Interviewer: The target is the proteic killer suppression protein from Bradyrhizobium: MIRNFKGKFAEPILQGRRVPKGFPANLAKVARRKLIMVDAATFLEALNSPPGNRLEALRGDLAGKHSIRINDQWRVVFRWTDAGPEDVEMIDYH

The starting nanobody, numbered sequentially along its chain: QVQLVESGGGLVQPGGSLRLSCAASGFIISDYAINWYRQVPGQGLEWVTSIIFEGFDFYADSVKGRFTVSRDNPKSTVSLQMNSLKPEDTGVYYCMASEFFRRRRMHWGQGTQVTVSS

Folding the sequences together gives this model.
């Protein structure tokens, strides 16, 4: 279960609310599905399925975080903890 | 009225199979994760499996490889196929629907008895 969010996009989209300005409205449905997967996953490796998630441990300034893909450009980024995913956000990641 | 009804329980020999069904009414199951729990005699409530989406499901280690969960959203049903049953699988099996959104509404079934005995 997601513990908290970062940024303006993830929480409204997960709740099925109006898509915030700055996030591509045509991706909202796919993004919501990905956020539900992050919220529902009981262990990190569950997010390797489906393979299109491309679960990845991030490096550099995002070290300690993971991502799954919304598309080739946008990702859901989060910190995985034993208490659940933290700092869940959607990032334009090219 | 919101309702979940389990069915398909019964008495089966070790090594046998059963298929449990969970039928939902009064709500749309596509907005919910569907979970199976069991009350094993002498133990607390034990999580068995969850299905979030078609093809996105999880299993307790004790049932992995033997049990398969599936959902049919148009029919508002979830099935639990239980193969290679063991005496330790004996218990009352409950389905539970948990809503994806922050409010996390939960609906519980009444349970169905599964008995694995010679």
């Amino acid at each position: 279960m997601i513990r908290n969010f970062k940024g303006k996009f993830a929480e409204p989209i997960l709740q099925g609310r109006r898509v915030p300005k700055g996030f591509p409205a045509n991706l909202a449905k796919v993004a919501r599905r990905k956020l539900i997967m992050v919220d529902a996953a009981t262990f990190l490796e569950a997010l390797n399925s489906p393979p299109g998630n491309r679960l990845e441990a991030l490096r550099g300034d995002l070290a300690g975080k993971h991502s799954i893909r919304i598309n080739d450009q946008w990702r859901v980024v989060f910190r995985w903890t034993d208490a659940g995913p933290e700092d869940v956000e959607m990032i334009d990641y090219h | 009225q919101v309702q979940l009804v389990e069915s398909g329980g019964g008495l089966v020999q070790p090594g046998g199979s059963l298929r449990l069904s969970c039928a939902a009414s009064g709500f749309i199951i596509s907005d919910y994760a569907i979970n199976w729990y069991r009350q094993v005699p002498g133990q607390g409530l034990e999580w068995v499996t969850s299905i979030i989406f078609e093809g996105f499901d999880f299993y307790a280690d004790s049932v992995k490889g033997r049990f398969t969960v599936s959902r049919d959203n148009p029919k508002s049903t979830v099935s639990l196929q239980m193969n290679s049953l063991k005496p330790e699988d004996t218990g009352v099996y409950y389905c539970m629907a948990s809503e994806f959104f922050r409010r996390r509404r939960m609906h519980w079934g009444q349970g169905t008895q599964v008995t694995v005995s010679s």

Designer: All structures and outcomes here are computed, with each verdict resting on a predicted interface and none on a laboratory measurement.

Interviewer: What does F56→I do in the nanobody's CDR2?

Designer: Predicted affinity is essentially unchanged. F56 rests against the target's M37, and isoleucine keeps that contact while reaching P50. The binder's framework residue W47 also meets target F43. A branched hydrophobic side chain seems adequate in this setting, but with no clear gain, the starting sequence remains the working design.

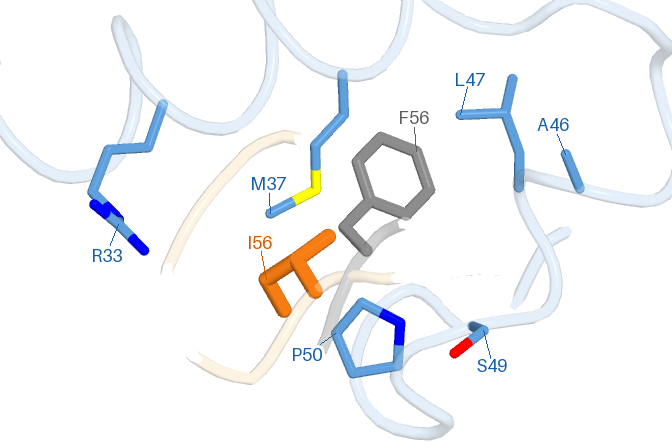
F56→I near target M37 and P50, with the old side chain gray, the new one orange and target residues blue. Each close-up shows one of several predicted models, with close polar atoms joined by dashes; some don't hold up in repeat predictions, and the text doesn't count them.

Interviewer: And F53→D + E54→A + F56→I + F101→S?

Designer: That mutant is a far poorer predicted binder. Originally, F53 lies across the target's R33, I36 and M37, E54 grazes R33, and F101 in CDR3 meets L14 and Q15. The mutant cannot be placed reliably on the target. Trading two aromatic rings for small polar groups probably removes too much nonpolar surface, though the changes can't be judged separately.

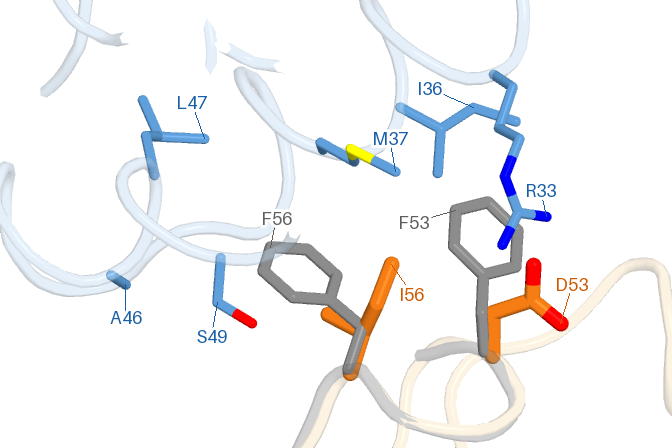
F56→I and F53→D overlaid on the earlier pose, near target R33, I36 and M37.

Interviewer: What about I52→N alone?

Designer: Predicted affinity decreases sharply. I52, in CDR2, sits against the target's A40, and with asparagine the binding arrangement becomes uncertain. The two side chains are similar in size, which points to polarity: an alanine methyl group offers an amide no hydrogen-bond partner to replace the water it gives up.

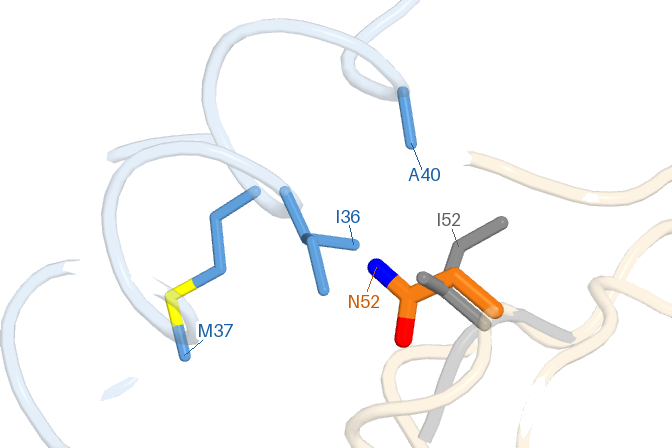
I52→N overlaid on the earlier pose, beside target I36, M37 and A40.

Interviewer: How does F56→M fare?

Designer: It is inferior by the score. The ring's contact with target M37 gives way to a complex too uncertain to read. Methionine is hydrophobic, like the tolerated isoleucine, so that property alone seems insufficient. Its greater flexibility may cost something, but the contacts don't settle the matter.

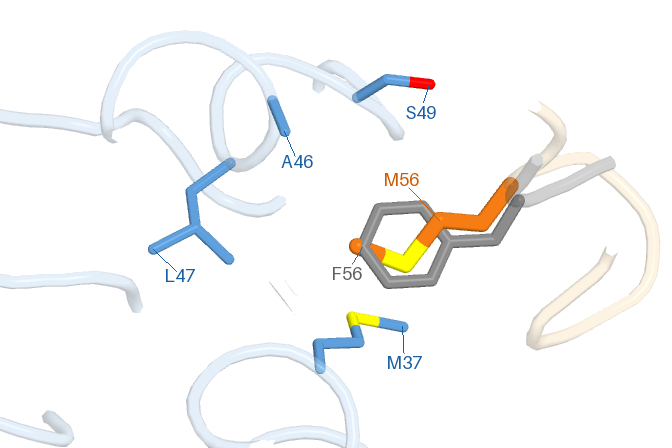
F56→M near target M37, A46, L47 and S49.

Interviewer: What happens with F53→W?

Designer: The change is computed to be unfavorable. Phenylalanine covers R33, I36 and M37 on a target helix, whereas tryptophan yields no dependable placement. The larger double ring may fit badly on a patch that suits a single ring.

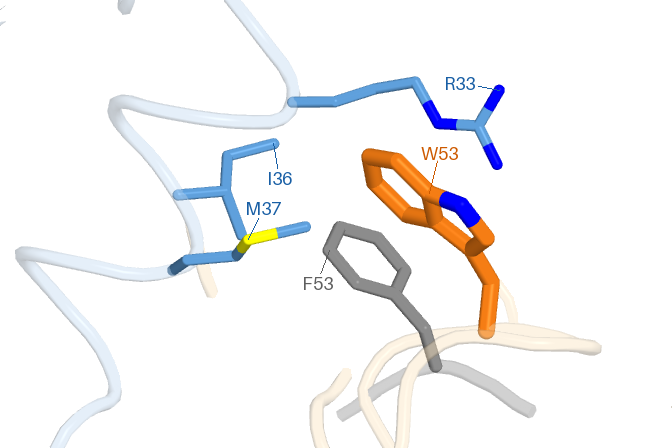
F53→W beside target R33, I36 and M37.

Interviewer: And F53→Y?

Designer: This is a poorer predicted binder than the working design. Tyrosine adds only a hydroxyl to the ring lying on target R33, I36 and M37, yet the docking becomes unclear. Taken with tryptophan, that suggests little tolerance here for extra bulk or a polar group.

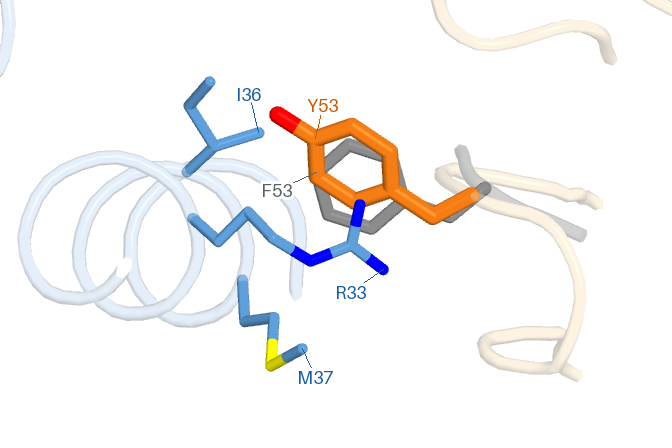
F53→Y beside target R33, I36 and M37.

Interviewer: What does R102→D do in CDR3?

Designer: Predicted affinity increases, and this mutant becomes the working design. R102 only brushes target Q15, and the aspartate has no consistent partner, so the benefit looks indirect. The binder's R104 loses its contact with target M1 and its salt bridge to D39, while R103 now forms a salt bridge to that same aspartate. Putting a negative charge into a run of arginines may ease repulsion and let the loop settle differently.

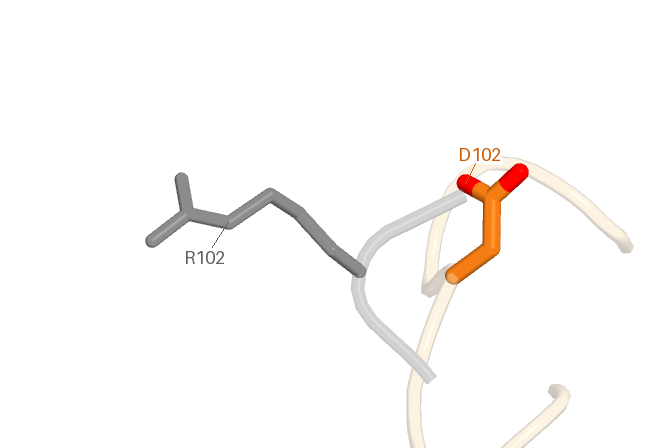
R102→D with the old binder overlaid on the new pose, and no target residue near enough to draw.

Interviewer: From there, what about F53→E + F56→N + F58→L + R103→E?

Designer: The combination is computed to be strongly unfavorable. In the working design, F53 covers its helical patch, F56 touches target M37, L47 and S49, F58 touches A46, and R103 pairs with D39. No trustworthy complex emerges for the mutant. It loses three rings and puts an acid where the partner of D39 was, and any of those could contribute.

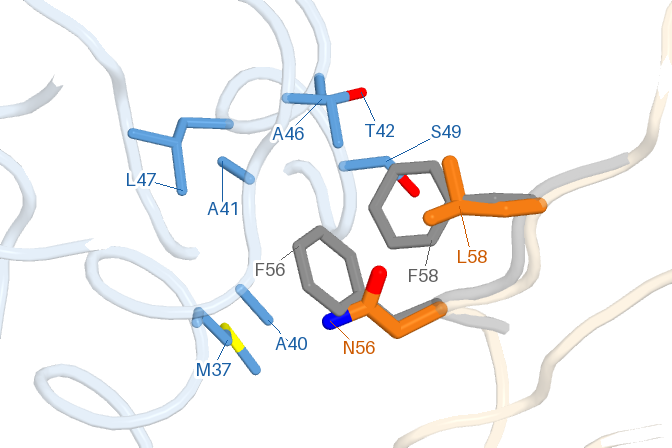
F58→L and F56→N overlaid on the earlier pose, near target M37, A46, L47 and S49.

Interviewer: How about F56→S by itself?

Designer: By the score, it is inferior. Where phenylalanine leans on target M37, L47 and S49, serine only skims M37, S49 and P50. The binder's W47 gains contact with target F43, and its D57 makes a backbone hydrogen bond to S49. Those additions apparently don't repay the lost hydrophobic coverage.

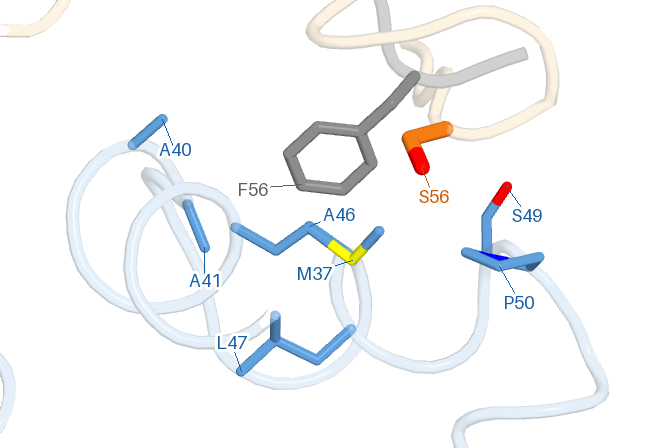
F56→S near target M37, L47, S49 and P50.

Interviewer: What comes of F53→N + F58→N + F100→A + R103→K?

Designer: Predicted affinity decreases greatly. The rings being replaced cover the target's R33, I36 and M37 from position 53, A46 from 58, and I36 from 100. Without them, the nanobody's position is unresolved. Lysine preserves the positive charge that paired with target D39, so I suspect the missing rings, although nothing isolates them.

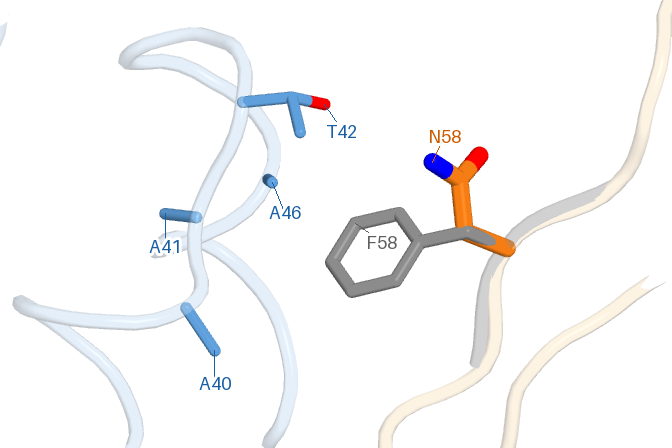
F58→N overlaid on the earlier pose, near target A40, A41, T42 and A46.

Interviewer: And I52→F + F56→V + F100→Y + F101→S?

Designer: The mutant is far inferior by the score. The original residues meet target A40, the M37 patch, I36 and Q15, respectively, and the new contacts can't be assigned with confidence. A ring at 52 might crowd A40 while valine at 56 covers too little, but the two CDR3 changes could matter as well.

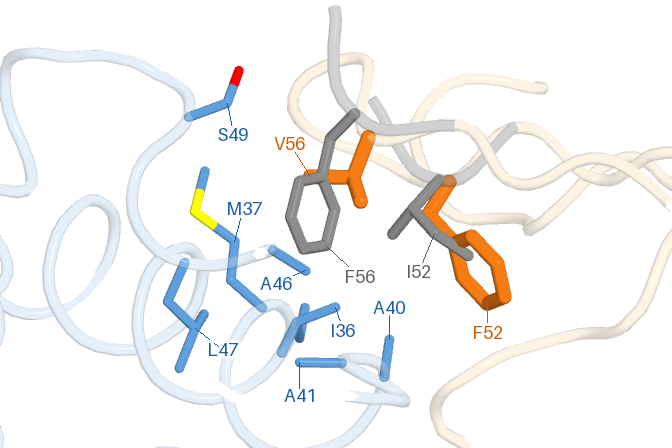
F56→V and I52→F overlaid on the earlier pose, near target M37, A40 and L47.

Interviewer: What about I52→V + F100→L + F101→L + R103→H?

Designer: This is a much better predicted binder, and it takes over as the working design. V52 keeps the contact with target A40, L100 keeps I36, and L101 lies against L14 where F101 met Q15. H103 replaces the salt bridge to D39 with a hydrogen bond and also rests on M1. Elsewhere, the binder's W47 meets target F43, and its E54 forms a backbone hydrogen bond to R33.

Smaller side chains that stay hydrophobic may let the surfaces fit more closely, while histidine supplies both a ring face and a polar partner. Since all four changes arrive together, none can take the credit alone.

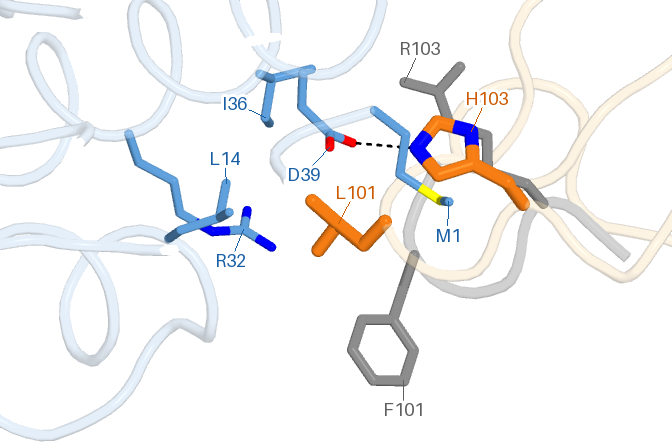
F101→L and R103→H with the old binder overlaid on the new pose, near target M1, L14 and D39.

Interviewer: How does V52→Q + F53→Y + L101→H + H103→W compare with that?

Designer: It is computed to be highly unfavorable. The working design's contacts with target A40, the R33 patch, L14, M1 and D39 all depend partly on these positions, and the mutant has no well-defined placement. Glutamine and histidine bring polar groups to nonpolar partners, and tryptophan may be too large between M1 and D39. Tyrosine at 53 is also detrimental alone in the starting sequence.

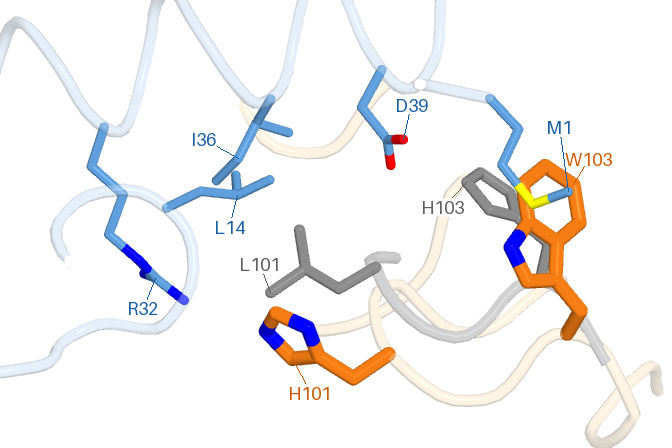
H103→W and L101→H overlaid on the earlier pose, near target M1, L14 and D39.

Interviewer: And V52→L + F53→P + F58→M + H103→D?

Designer: There is a large decrease in predicted affinity. Before the changes, V52 meets target A40, F53 spans the helix, F58 lies on F43 and A46, and H103 bonds to D39. Afterward, the docking is too uncertain to describe. Proline removes a broad ring and constrains the backbone, and aspartate could repel D39. The milder changes at 52 and 58 can't be assessed separately.

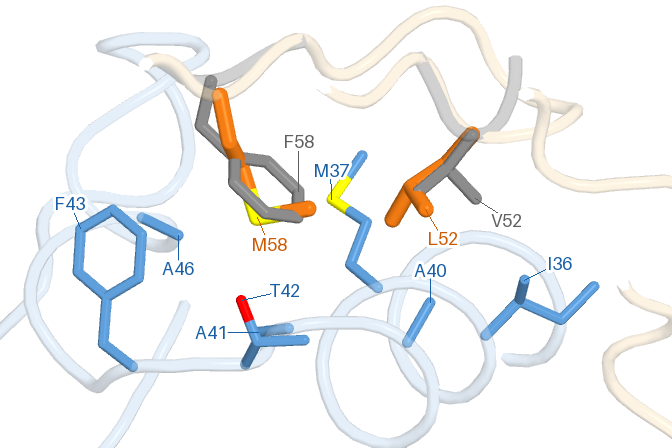
F58→M and V52→L overlaid on the earlier pose, near target A40, F43 and A46.

Interviewer: What does F56→I do in the current working design?

Designer: Here it makes a far poorer predicted binder, although it is neutral in the starting sequence. F56 now reaches target M37, A46, L47 and S49, and isoleucine leaves the complex unsettled. The ring seems to have acquired a broader role that a smaller side chain can't fill. A substitution tolerated in one background needs checking again once the interface shifts.

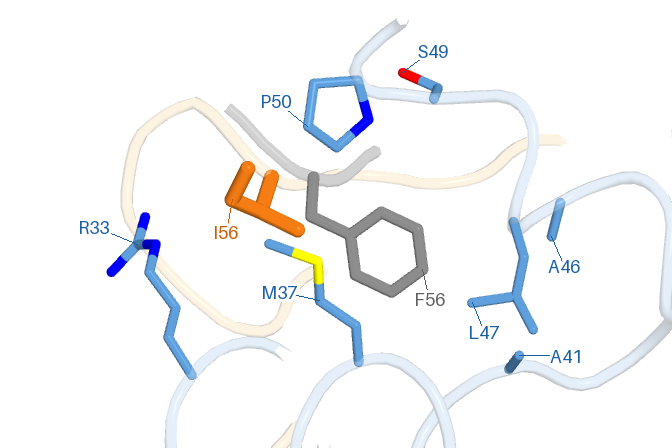
F56→I near target M37, A46, L47 and S49.

Interviewer: What about F58→P?

Designer: By the score, that is markedly inferior. F58 lies against the target's F43 and A46, and proline gives no credible binding arrangement. It removes both the aromatic surface and a backbone hydrogen-bond donor, so lost contact and distortion at the end of CDR2 are both plausible causes.

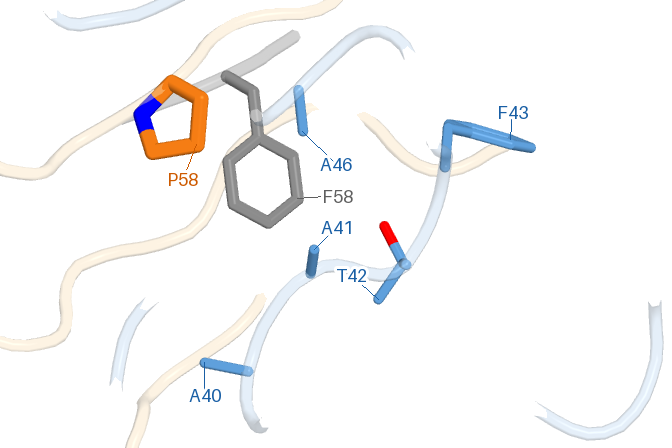
F58→P near target F43 and A46.

Interviewer: How does F53→P + F56→P + H103→D + M106→P turn out?

Designer: Predicted affinity decreases steeply. The nanobody adopts a different pose, in which P53 just grazes target R32 instead of covering R33, I36 and M37. P56 loses the ring's contacts, and D103 keeps neither M1 nor D39. Position 106 has no lasting target contact before or after. Three prolines may reshape the loops, on top of the loss of key side chains.

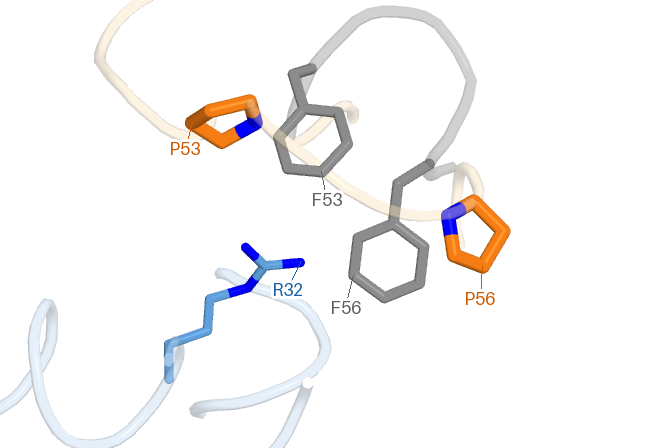
F56→P and F53→P with the old binder overlaid on the new pose, near target R32.

Interviewer: And G55→P + F56→A + D57→N + L101→M?

Designer: Those changes are computed to be very unfavorable. G55 and D57 only lightly contact the target around S49, while F56 covers its broad patch and L101 meets L14. The mutant's position can't be established. Alanine strips away the ring, and proline may forbid a turn that glycine allows, but the individual costs are unknown.

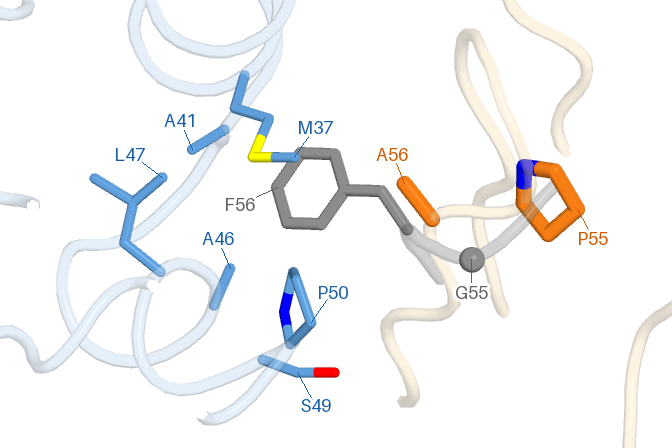
F56→A and G55→P overlaid on the earlier pose, near target M37, L47, S49 and P50.

Interviewer: Which design comes out best overall?

Designer: The one carrying I52→V + F100→L + F101→L + R102→D + R103→H. It is a far better predicted binder than the start, though its modelled interface is only moderately confident.

Its sequence is: QVQLVESGGGLVQPGGSLRLSCAASGFIISDYAINWYRQVPGQGLEWVTSIVFEGFDFYADSVKGRFTVSRDNPKSTVSLQMNSLKPEDTGVYYCMASELLDHRRMHWGQGTQVTVSS

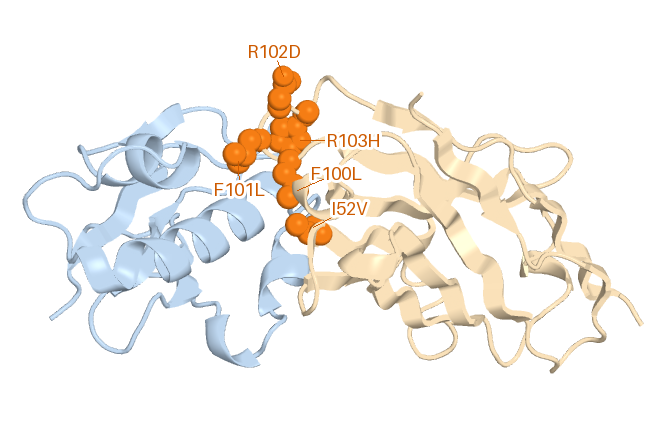
The final complex, with the target pale blue, the binder pale orange and the side chains that differ from the start as orange spheres.

Interviewer: So what does this target want from a binder?

Designer: The predictions favor a largely hydrophobic face. In CDR2, that means phenylalanine at 53 over target R33, I36 and M37, at 56 over M37, A46, L47 and S49, and at 58 against F43 and A46. Position 52 suits a compact, branched hydrophobic residue facing A40. The binder's W47 adds contact with F43, and E54 a backbone hydrogen bond to R33.

In CDR3, they favor leucines at 100 and 101 against target I36 and L14, with histidine at 103 touching M1 and bonding to D39, though these are supported only as a group with V52. Aspartate is preferred to arginine at 102, apparently for indirect reasons.

They disfavor a polar residue at 52, a larger ring at 53, and replacing the ring at 56, especially once it covers the wider patch. Prolines in CDR2 and acids at 103 also look worth avoiding, although most of that evidence comes from combined changes.